User: What surface of this MADF domain-containing protein from Coccinellidae does the nanobody cover?

Target: MELNGKQVLVLIDLYQERRLLWDSSDSQHKLKNQRHDSLTEIAVSFEVDKNEIERKWKNFTSHFWREKKKEAETKRTWSGADEPYVSKWFAYQPINFLGDKNKPSKTQDSTKRK

Starting nanobody: QVQLQESGGGLVQAGGSLRLSCKASGITVSTYLMTWYRQAPGKERELVALIDDDGDIDTVDSVKGRFTISRDNVQNTVYLEMNNLKPEDTAVYYCNARDLRTYPKYWGQGTQVTVSS

Predicted structure:
């Protein structure tokens, strides 16, 4: 199934809500049954096979990391001229939670130290 | 300051109808991607319906023909008309707004819908 740009944004939001699918520190991240159920919930929302949703997500995450690498590489080679790489991919900012080290669950983990 | 306020939830018998409202302030709903989500107990949020800035509508098949999303640009409000309600429609319903140009997103607080058999 082909997804338009707004459906891609909704797919990204649905994944973001399901932390176990993308956050390796989530206690359910490696639980096959829980991952299957979460992916099935997303697939039902789009009326597509779970495997198609997984394929699209894999493509989006690969695209994100390529863009992130380009951004990081220009920062390292930047010699004071201000021309860093800025992604023009419409999903780059929406999917940026994949690269965010200061995640909401990290904040919750900080409160556990009490 | 952006705020989304859902209302119109409640208890209804199976086969009944409800109309949810999402009144927005700090944004103009006609220029945003407006989406209804729902979250049943013990589950994550799932898509129900959306309407974009062009007025294009998408509705998930499990509620298609029963639920209709619409918006009123004068009232700056998005609606979800729910007909032929079923117990599996029981959930907290959330309104979401996403700016299609700069991509920030905002959530409402949710409104409870309970469908008794």
């Amino acid at each position: 199934m082909e997804l338009n740009g707004k459906q891609v944004l909704v797919l990204i939001d649905l994944y973001q809500e399901r932390r176990l699918l993308w956050d390796s520190s989530d206690s359910q991240h490696k639980l096959k049954n829980q991952r299957h159920d979460s992916l099935t919930e997303i697939a039902v929302s789009f009326e597509v096979d779970k495997n198609e949703i997984e394929r699209k997500w894999k493509n989006f995450t690969s695209h994100f990391w390529r863009e992130k690498k380009k951004e990081a590489e220009t920062k390292r080679t930047w010699s004071g001229a201000d021309e860093p790489y800025v992604s023009k991919w419409f999903a780059y900012q929406p999917i940026n939670f994949l690269g965010d080290k200061n995640k909401p669950s990290k904040t919750q983990d900080s409160t556990k130290r009490k | 300051q952006v705020q989304l306020q859902e209302s119109g939830g409640g208890l209804v018998q199976a086969g009944g109808s409800l109309r949810l409202s999402c009144k927005a302030s700090g944004i103009t709903v006609s220029t945003y991607l407006m989406t209804w989500y729902r979250q049943a107990p013990g589950k994550e949020r799932e898509l129900v319906a959306l309407i974009d800035d062009d007025g294009d509508i998408d509705t998930v098949d499990s509620v298609k023909g029963r639920f209709t999303i619409s918006r009123d640009n004068v009232q700056n409000t998005v609606y979800l008309e729910m007909n032929n309600l079923k117990p599996e429609d029981t959930a907290v319903y959330y309104c979401n707004a996403r700016d299609l140009r700069t991509y920030p997103k905002y959530w409402g607080q949710g409104t409870q819908v309970t469908v008794s058999s």

Advisor: It covers a mostly helical patch. On the target's first helix, hydrophobic L9, V10 and L14 lie among charged K6, D13 and E17, with R18 in the loop beyond. The regions around S45 and F90 complete the site. Nanobody numbering is sequential along the chain. All structures and binding effects here are a model's predictions, presumably reasonable but not measured.

User: Does D56T+Y103D damage the interface?

Advisor: Yes, predicted binding suffers, so the start remains the working design. In the binder, D56 has no stable contact, but Y103 in CDR3 rests against target L9, F90 and P94. A carboxylate would suit that nonpolar patch poorly, though the variant has no reliable pose and neither mutation is isolated.

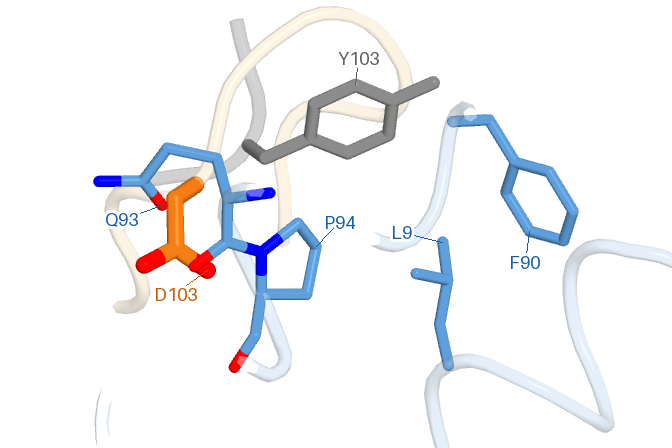
Y103D overlaid on the earlier pose near target L9, F90 and P94, with the old side chain gray, the new orange and target residues blue. In every panel, a dashed line is a polar contact in that particular model; some don't hold up in repeat predictions, and the text doesn't count them.

User: With L33Q+D52E, does the binder hold on any differently?

Advisor: Yes, it is predicted to lose hold. Binder L33 in CDR1 grazes target K6 and V10, while D52 in CDR2 forms a salt bridge with K6. Added polarity or a longer acid could disturb this corner, but the variant cannot be placed confidently.

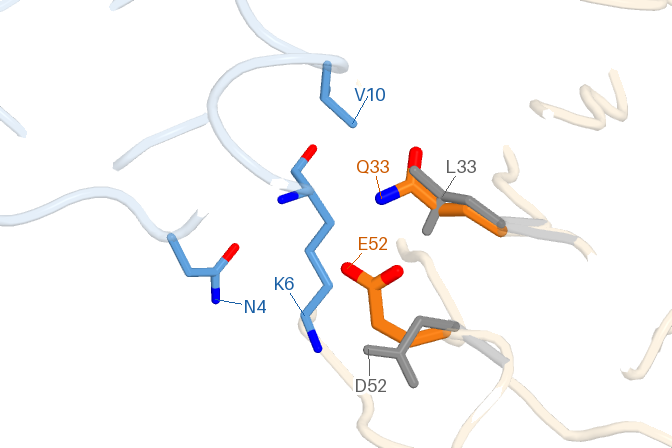
L33Q+D52E overlaid on the earlier pose near target N4, K6 and V10.

User: Which is predicted to bind more strongly, L100Y or the working design?

Advisor: The working design comes out ahead. Binder L100 in CDR3 only brushes target L9. Tyrosine may be too bulky there, although its pose is too uncertain to tell.

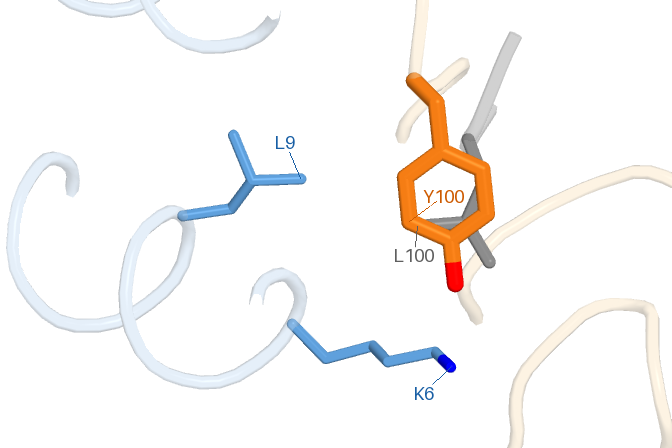
L100Y beside target K6 and L9.

User: Could R101N weaken the interaction?

Advisor: Unlikely; it is expected to strengthen it, and it joins the working design. Neither residue at this CDR3 position touches the target consistently, so contacts do not explain the gain.

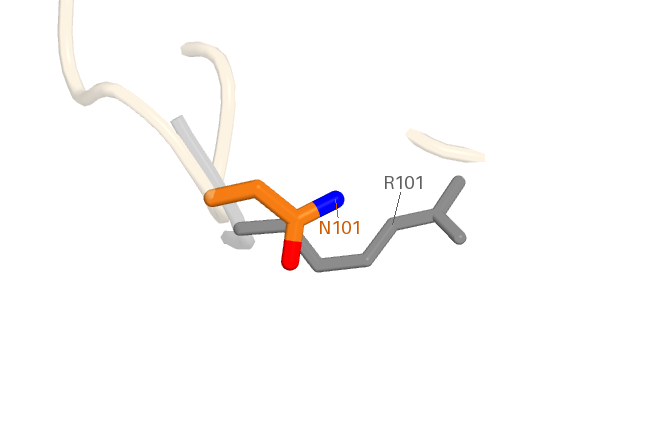
R101N, with no target residue close enough to draw.

User: Would you expect D58F to help the binder engage?

Advisor: Yes, it should help greatly, and it is carried forward. This CDR2 position trades a hydrogen bond to target Q7 for packing against F46. Binder L33, L47 and L50 also gain contact with target L9, F46 and V10, respectively. The ring plausibly completes a hydrophobic cluster that aspartate could not join.

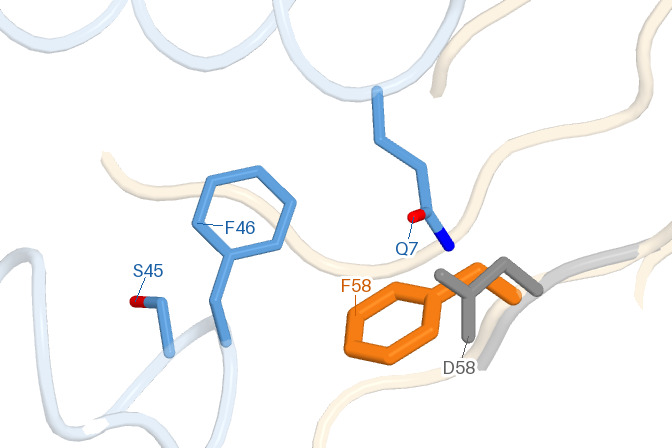
D58F beside target Q7, S45 and F46.

User: How does R98K rank against the working design, now R101N+D58F?

Advisor: Below it in predicted binding. Lysine keeps this CDR3 position's contact with target L9 and salt bridge to D13. However, binder Y103 leaves L9, K105 loses its packing against D13, and E44 nears the like-charged target E17. Arginine's broad, flat tip may organize its neighbors better.

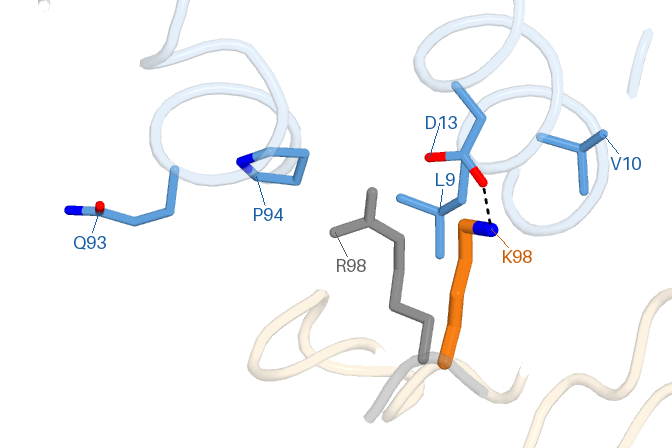
R98K beside target L9, V10 and D13.

User: Is L33K+D52Y harmful to the interface?

Advisor: Yes, binding is expected to suffer badly. Binder L33 lies against target K6 and L9, and D52 pairs with K6. The mutations put a positive charge near that lysine and remove an acidic partner. Either could hurt, and no dependable pose emerges to distinguish them.

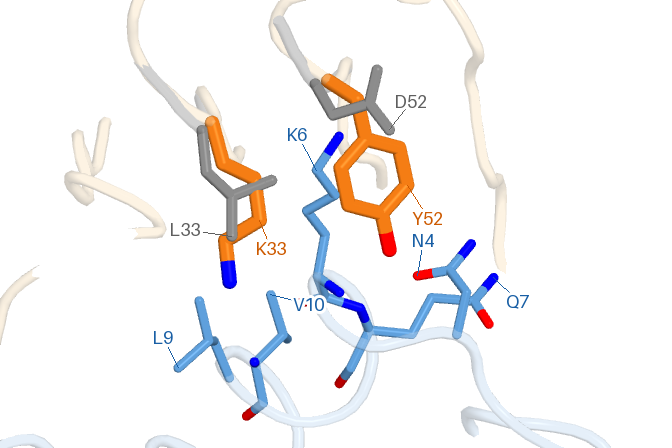
L33K+D52Y overlaid on the earlier pose near target K6, L9 and V10.

User: Does swapping in L33I change the binder's hold?

Advisor: Yes, the predicted hold weakens. Isoleucine keeps the contact with target K6 but loses L9. It is about as hydrophobic as leucine, so branching closer to the backbone may be the problem.

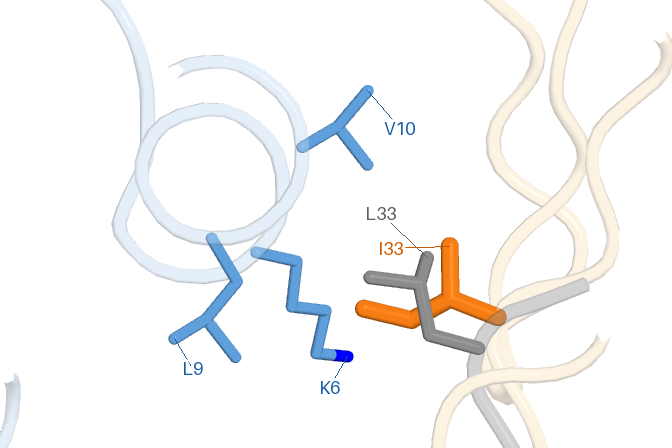
L33I beside target K6, L9 and V10.

User: Which has the stronger predicted binding, T35Y or the working design?

Advisor: The working design, by a wide margin. Binder T35 in CDR1 hardly reaches target V10, whereas tyrosine presses against it and hydrogen-bonds to D13. But the pose shifts: binder W107 meets target E17, while R45 loses its packing there and L47 leaves V10 and F46. The large ring seems to make its contacts at the expense of the wider fit.

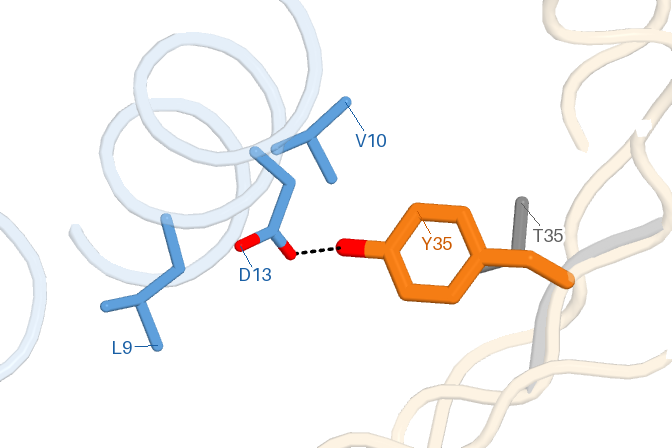
T35Y near target L9, V10 and D13, with the old binder overlaid on the new pose.

User: Could L100F weaken the interaction?

Advisor: Yes, it is predicted to weaken it sharply. Binder L100 now touches target K6. Phenylalanine reaches both K6 and L9, but binder L33 loses L9, suggesting that the ring crowds a useful neighbor.

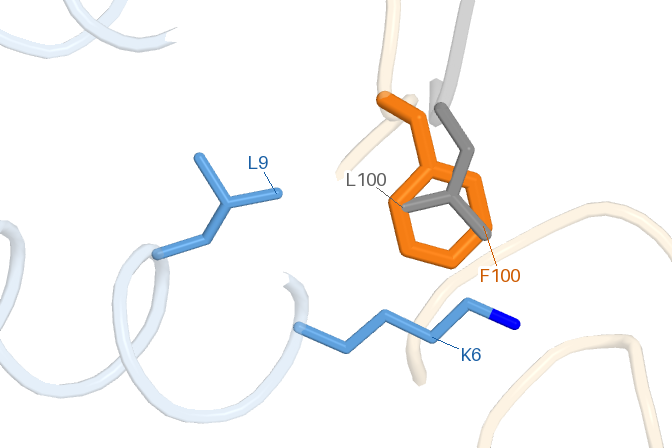
L100F beside target K6 and L9.

User: Would K105N help engagement?

Advisor: No, it should hinder it. Binder K105 in CDR3 lies along target D13, forms a salt bridge with it and hydrogen-bonds to Q16. Asparagine offers only a hydrogen bond to D13, and binder E44 approaches target E17. This acidic stretch seems to prefer a long, positive side chain.

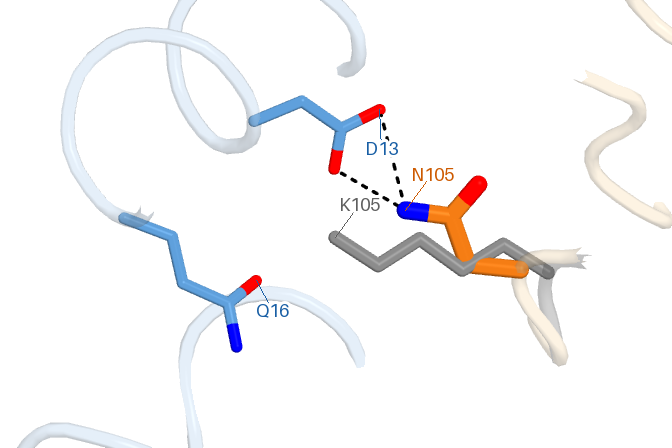
K105N beside target D13 and Q16.

User: Where does L100Q rank?

Advisor: Below the working design in the predictions. Glutamine touches target K6 just as leucine does, so contacts give no clear reason. Together with the aromatic trials, this suggests a preference for a medium-sized, nonpolar side chain.

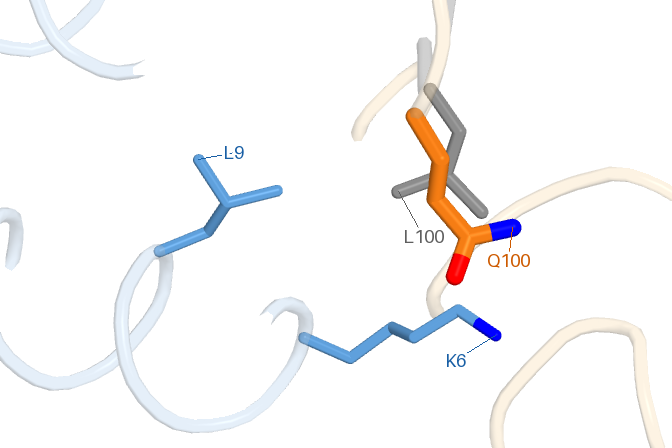
L100Q beside target K6 and L9.

User: Does D53L damage the interface?

Advisor: Yes, modelled binding suffers severely. Binder D53 in CDR2 forms a salt bridge with target K6, which leucine merely grazes. Binder L33 and R45 also lose their packing against target L9 and E17. The lysine's charged tip probably needs a polar partner here.

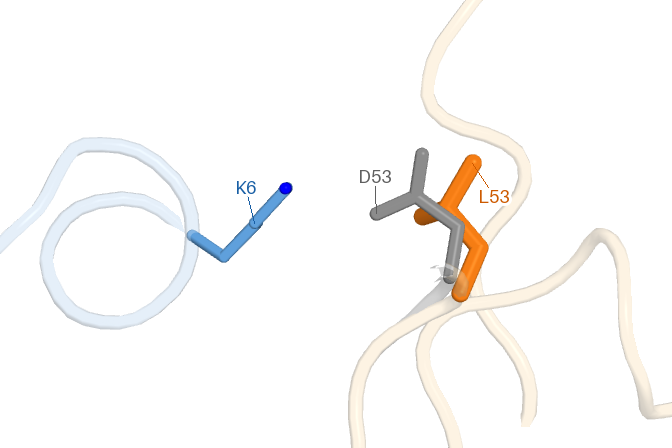
D53L beside target K6.

User: Does the binder hold differently with Y32A+D53N?

Advisor: Yes, it is predicted to hold better, and both mutations enter the working design. Binder N53 replaces the salt bridge to target K6 with a hydrogen bond, while position 32 in CDR1 has no lasting contact before or after. Binder R98 gains target P94, and L100 leaves K6. A neutral polar partner seems acceptable to K6, but neither mutation can take the credit alone.

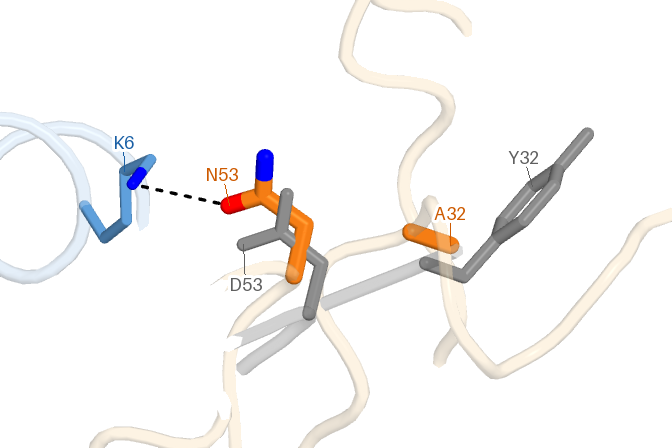
Y32A+D53N, with target K6 drawn.

User: Which is expected to bind more strongly, L50H+N53F or this updated working design?

Advisor: The working design is predicted to be much stronger. In CDR2, L50 now just skims target V10, and N53 hydrogen-bonds to K6. Histidine brings polarity toward the valine, and phenylalanine cannot make that hydrogen bond. With no trustworthy pose, both explanations remain tentative.

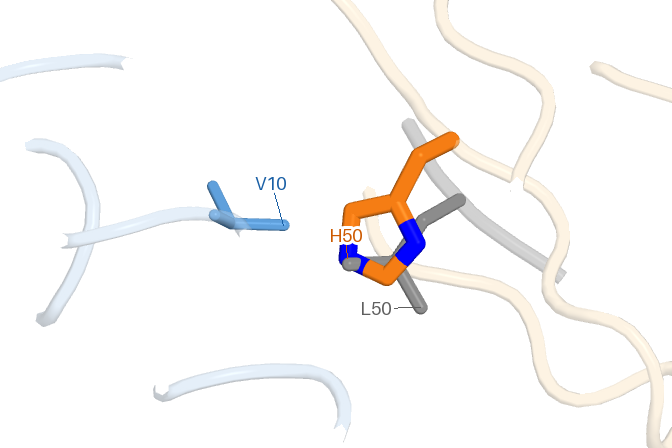
L50H, one of the paired mutations, beside target V10.

User: Could L50P+D54A weaken the interaction?

Advisor: Yes, it is expected to weaken it greatly. Binder D54 in CDR2 has a salt bridge to target K6 that alanine cannot keep. Proline still skims V10 but may distort the binder's strand, and binder L47 loses target F46. Either mutation could be responsible.

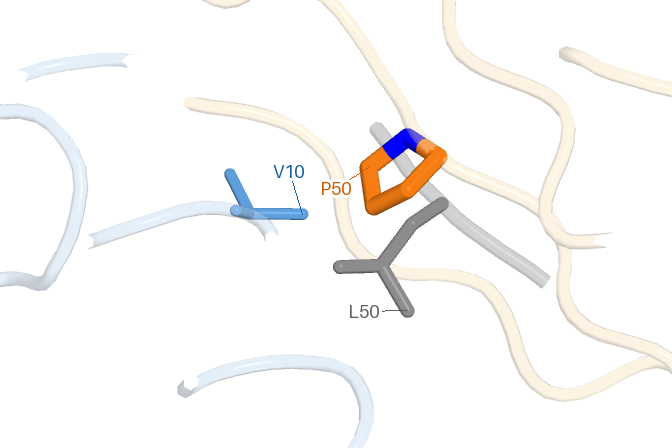
L50P, one of the paired mutations, beside target V10.

User: Would you expect V29S+G55N to help?

Advisor: No, predicted engagement is about the same, and the working design stays unchanged. Neither position, in CDR1 and CDR2 respectively, makes a persistent target contact before or after, which fits the neutral result.

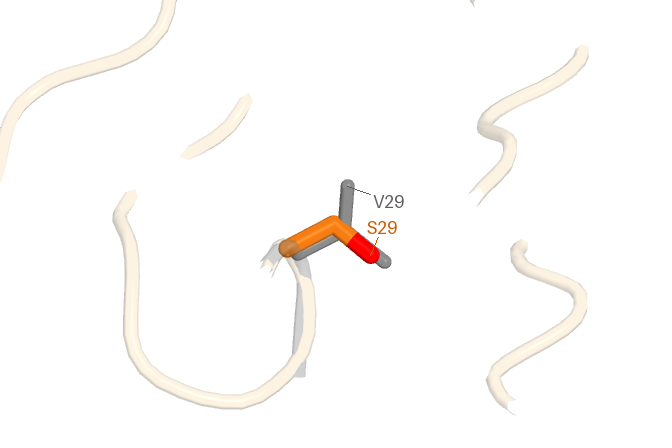
V29S, with the old binder overlaid on the new pose and no target residue close enough to draw.

User: How does L33I rank now that Y32A+D53N is present?

Advisor: Below the working design again, by prediction. This time isoleucine keeps both target K6 and L9, so losing L9 cannot be the whole explanation for its earlier result. A subtler difference in shape may matter.

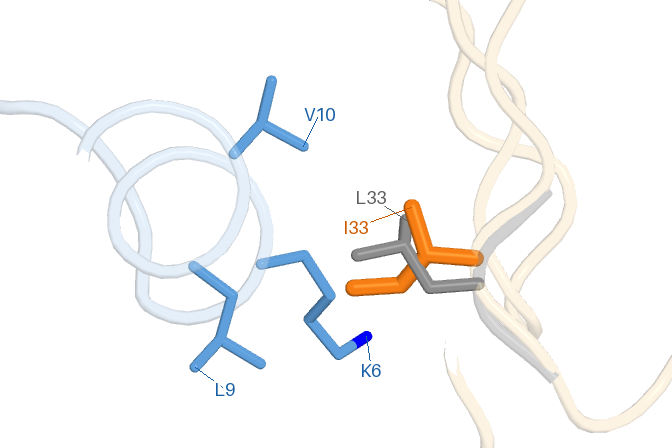
L33I in the updated design, beside target K6, L9 and V10.

User: Does L33F hurt the interface?

Advisor: Yes, predicted binding suffers heavily. The ring keeps target K6 but exchanges L9 for V10, and binder F58 loses contact with target S45. As with isoleucine, hydrophobicity alone seems insufficient without leucine's shape.

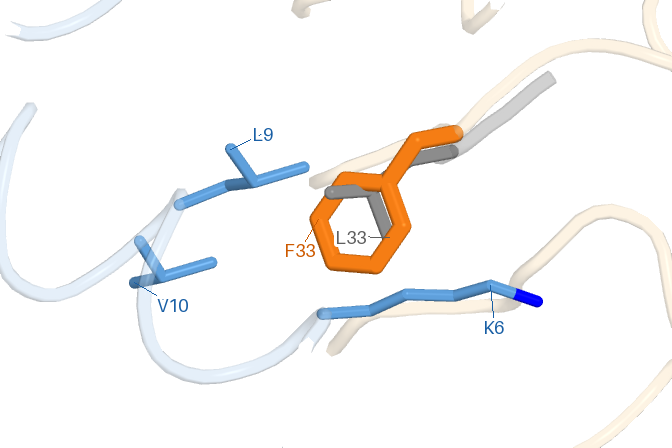
L33F beside target K6, L9 and V10.

User: Which design comes out best overall?

Advisor: Y32A+D53N+D58F+R101N, which has a confidently modelled interface and is predicted to bind far better than the start.

Final nanobody: QVQLQESGGGLVQAGGSLRLSCKASGITVSTALMTWYRQAPGKERELVALIDNDGDIFTVDSVKGRFTISRDNVQNTVYLEMNNLKPEDTAVYYCNARDLNTYPKYWGQGTQVTVSS

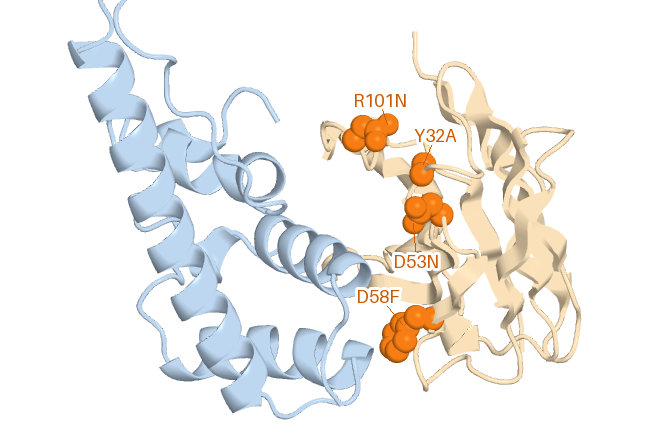
The final complex, with the target pale blue, the binder pale orange and the mutated side chains as orange spheres.

User: What does this target want from a binder?

Advisor: The predictions favor hydrophobic contacts of the right shape, bordered by complementary polar groups. In the binder, that means phenylalanine at 58 against target S45 and F46, and leucine at 33 against K6 and L9. Y103 covers target L9, F90 and P94, though it is never changed alone.

Target K6 is best served by polar partners, here binder D52, N53 and D54. Target D13 favors long, positive side chains, with arginine at 98 and lysine at 105. The framework also contributes, though no trial mutates these residues: binder Y37 and L47 cover target L14, L47 also meets V10 and F46, and R45 pairs with E17.

The predictions argue against aromatic rings at binder positions 33, 35 and 100, hydrophobic residues at 53, and even conservative swaps such as L33I and R98K. Above all, they disfavor new contacts that come at the cost of the surrounding fit.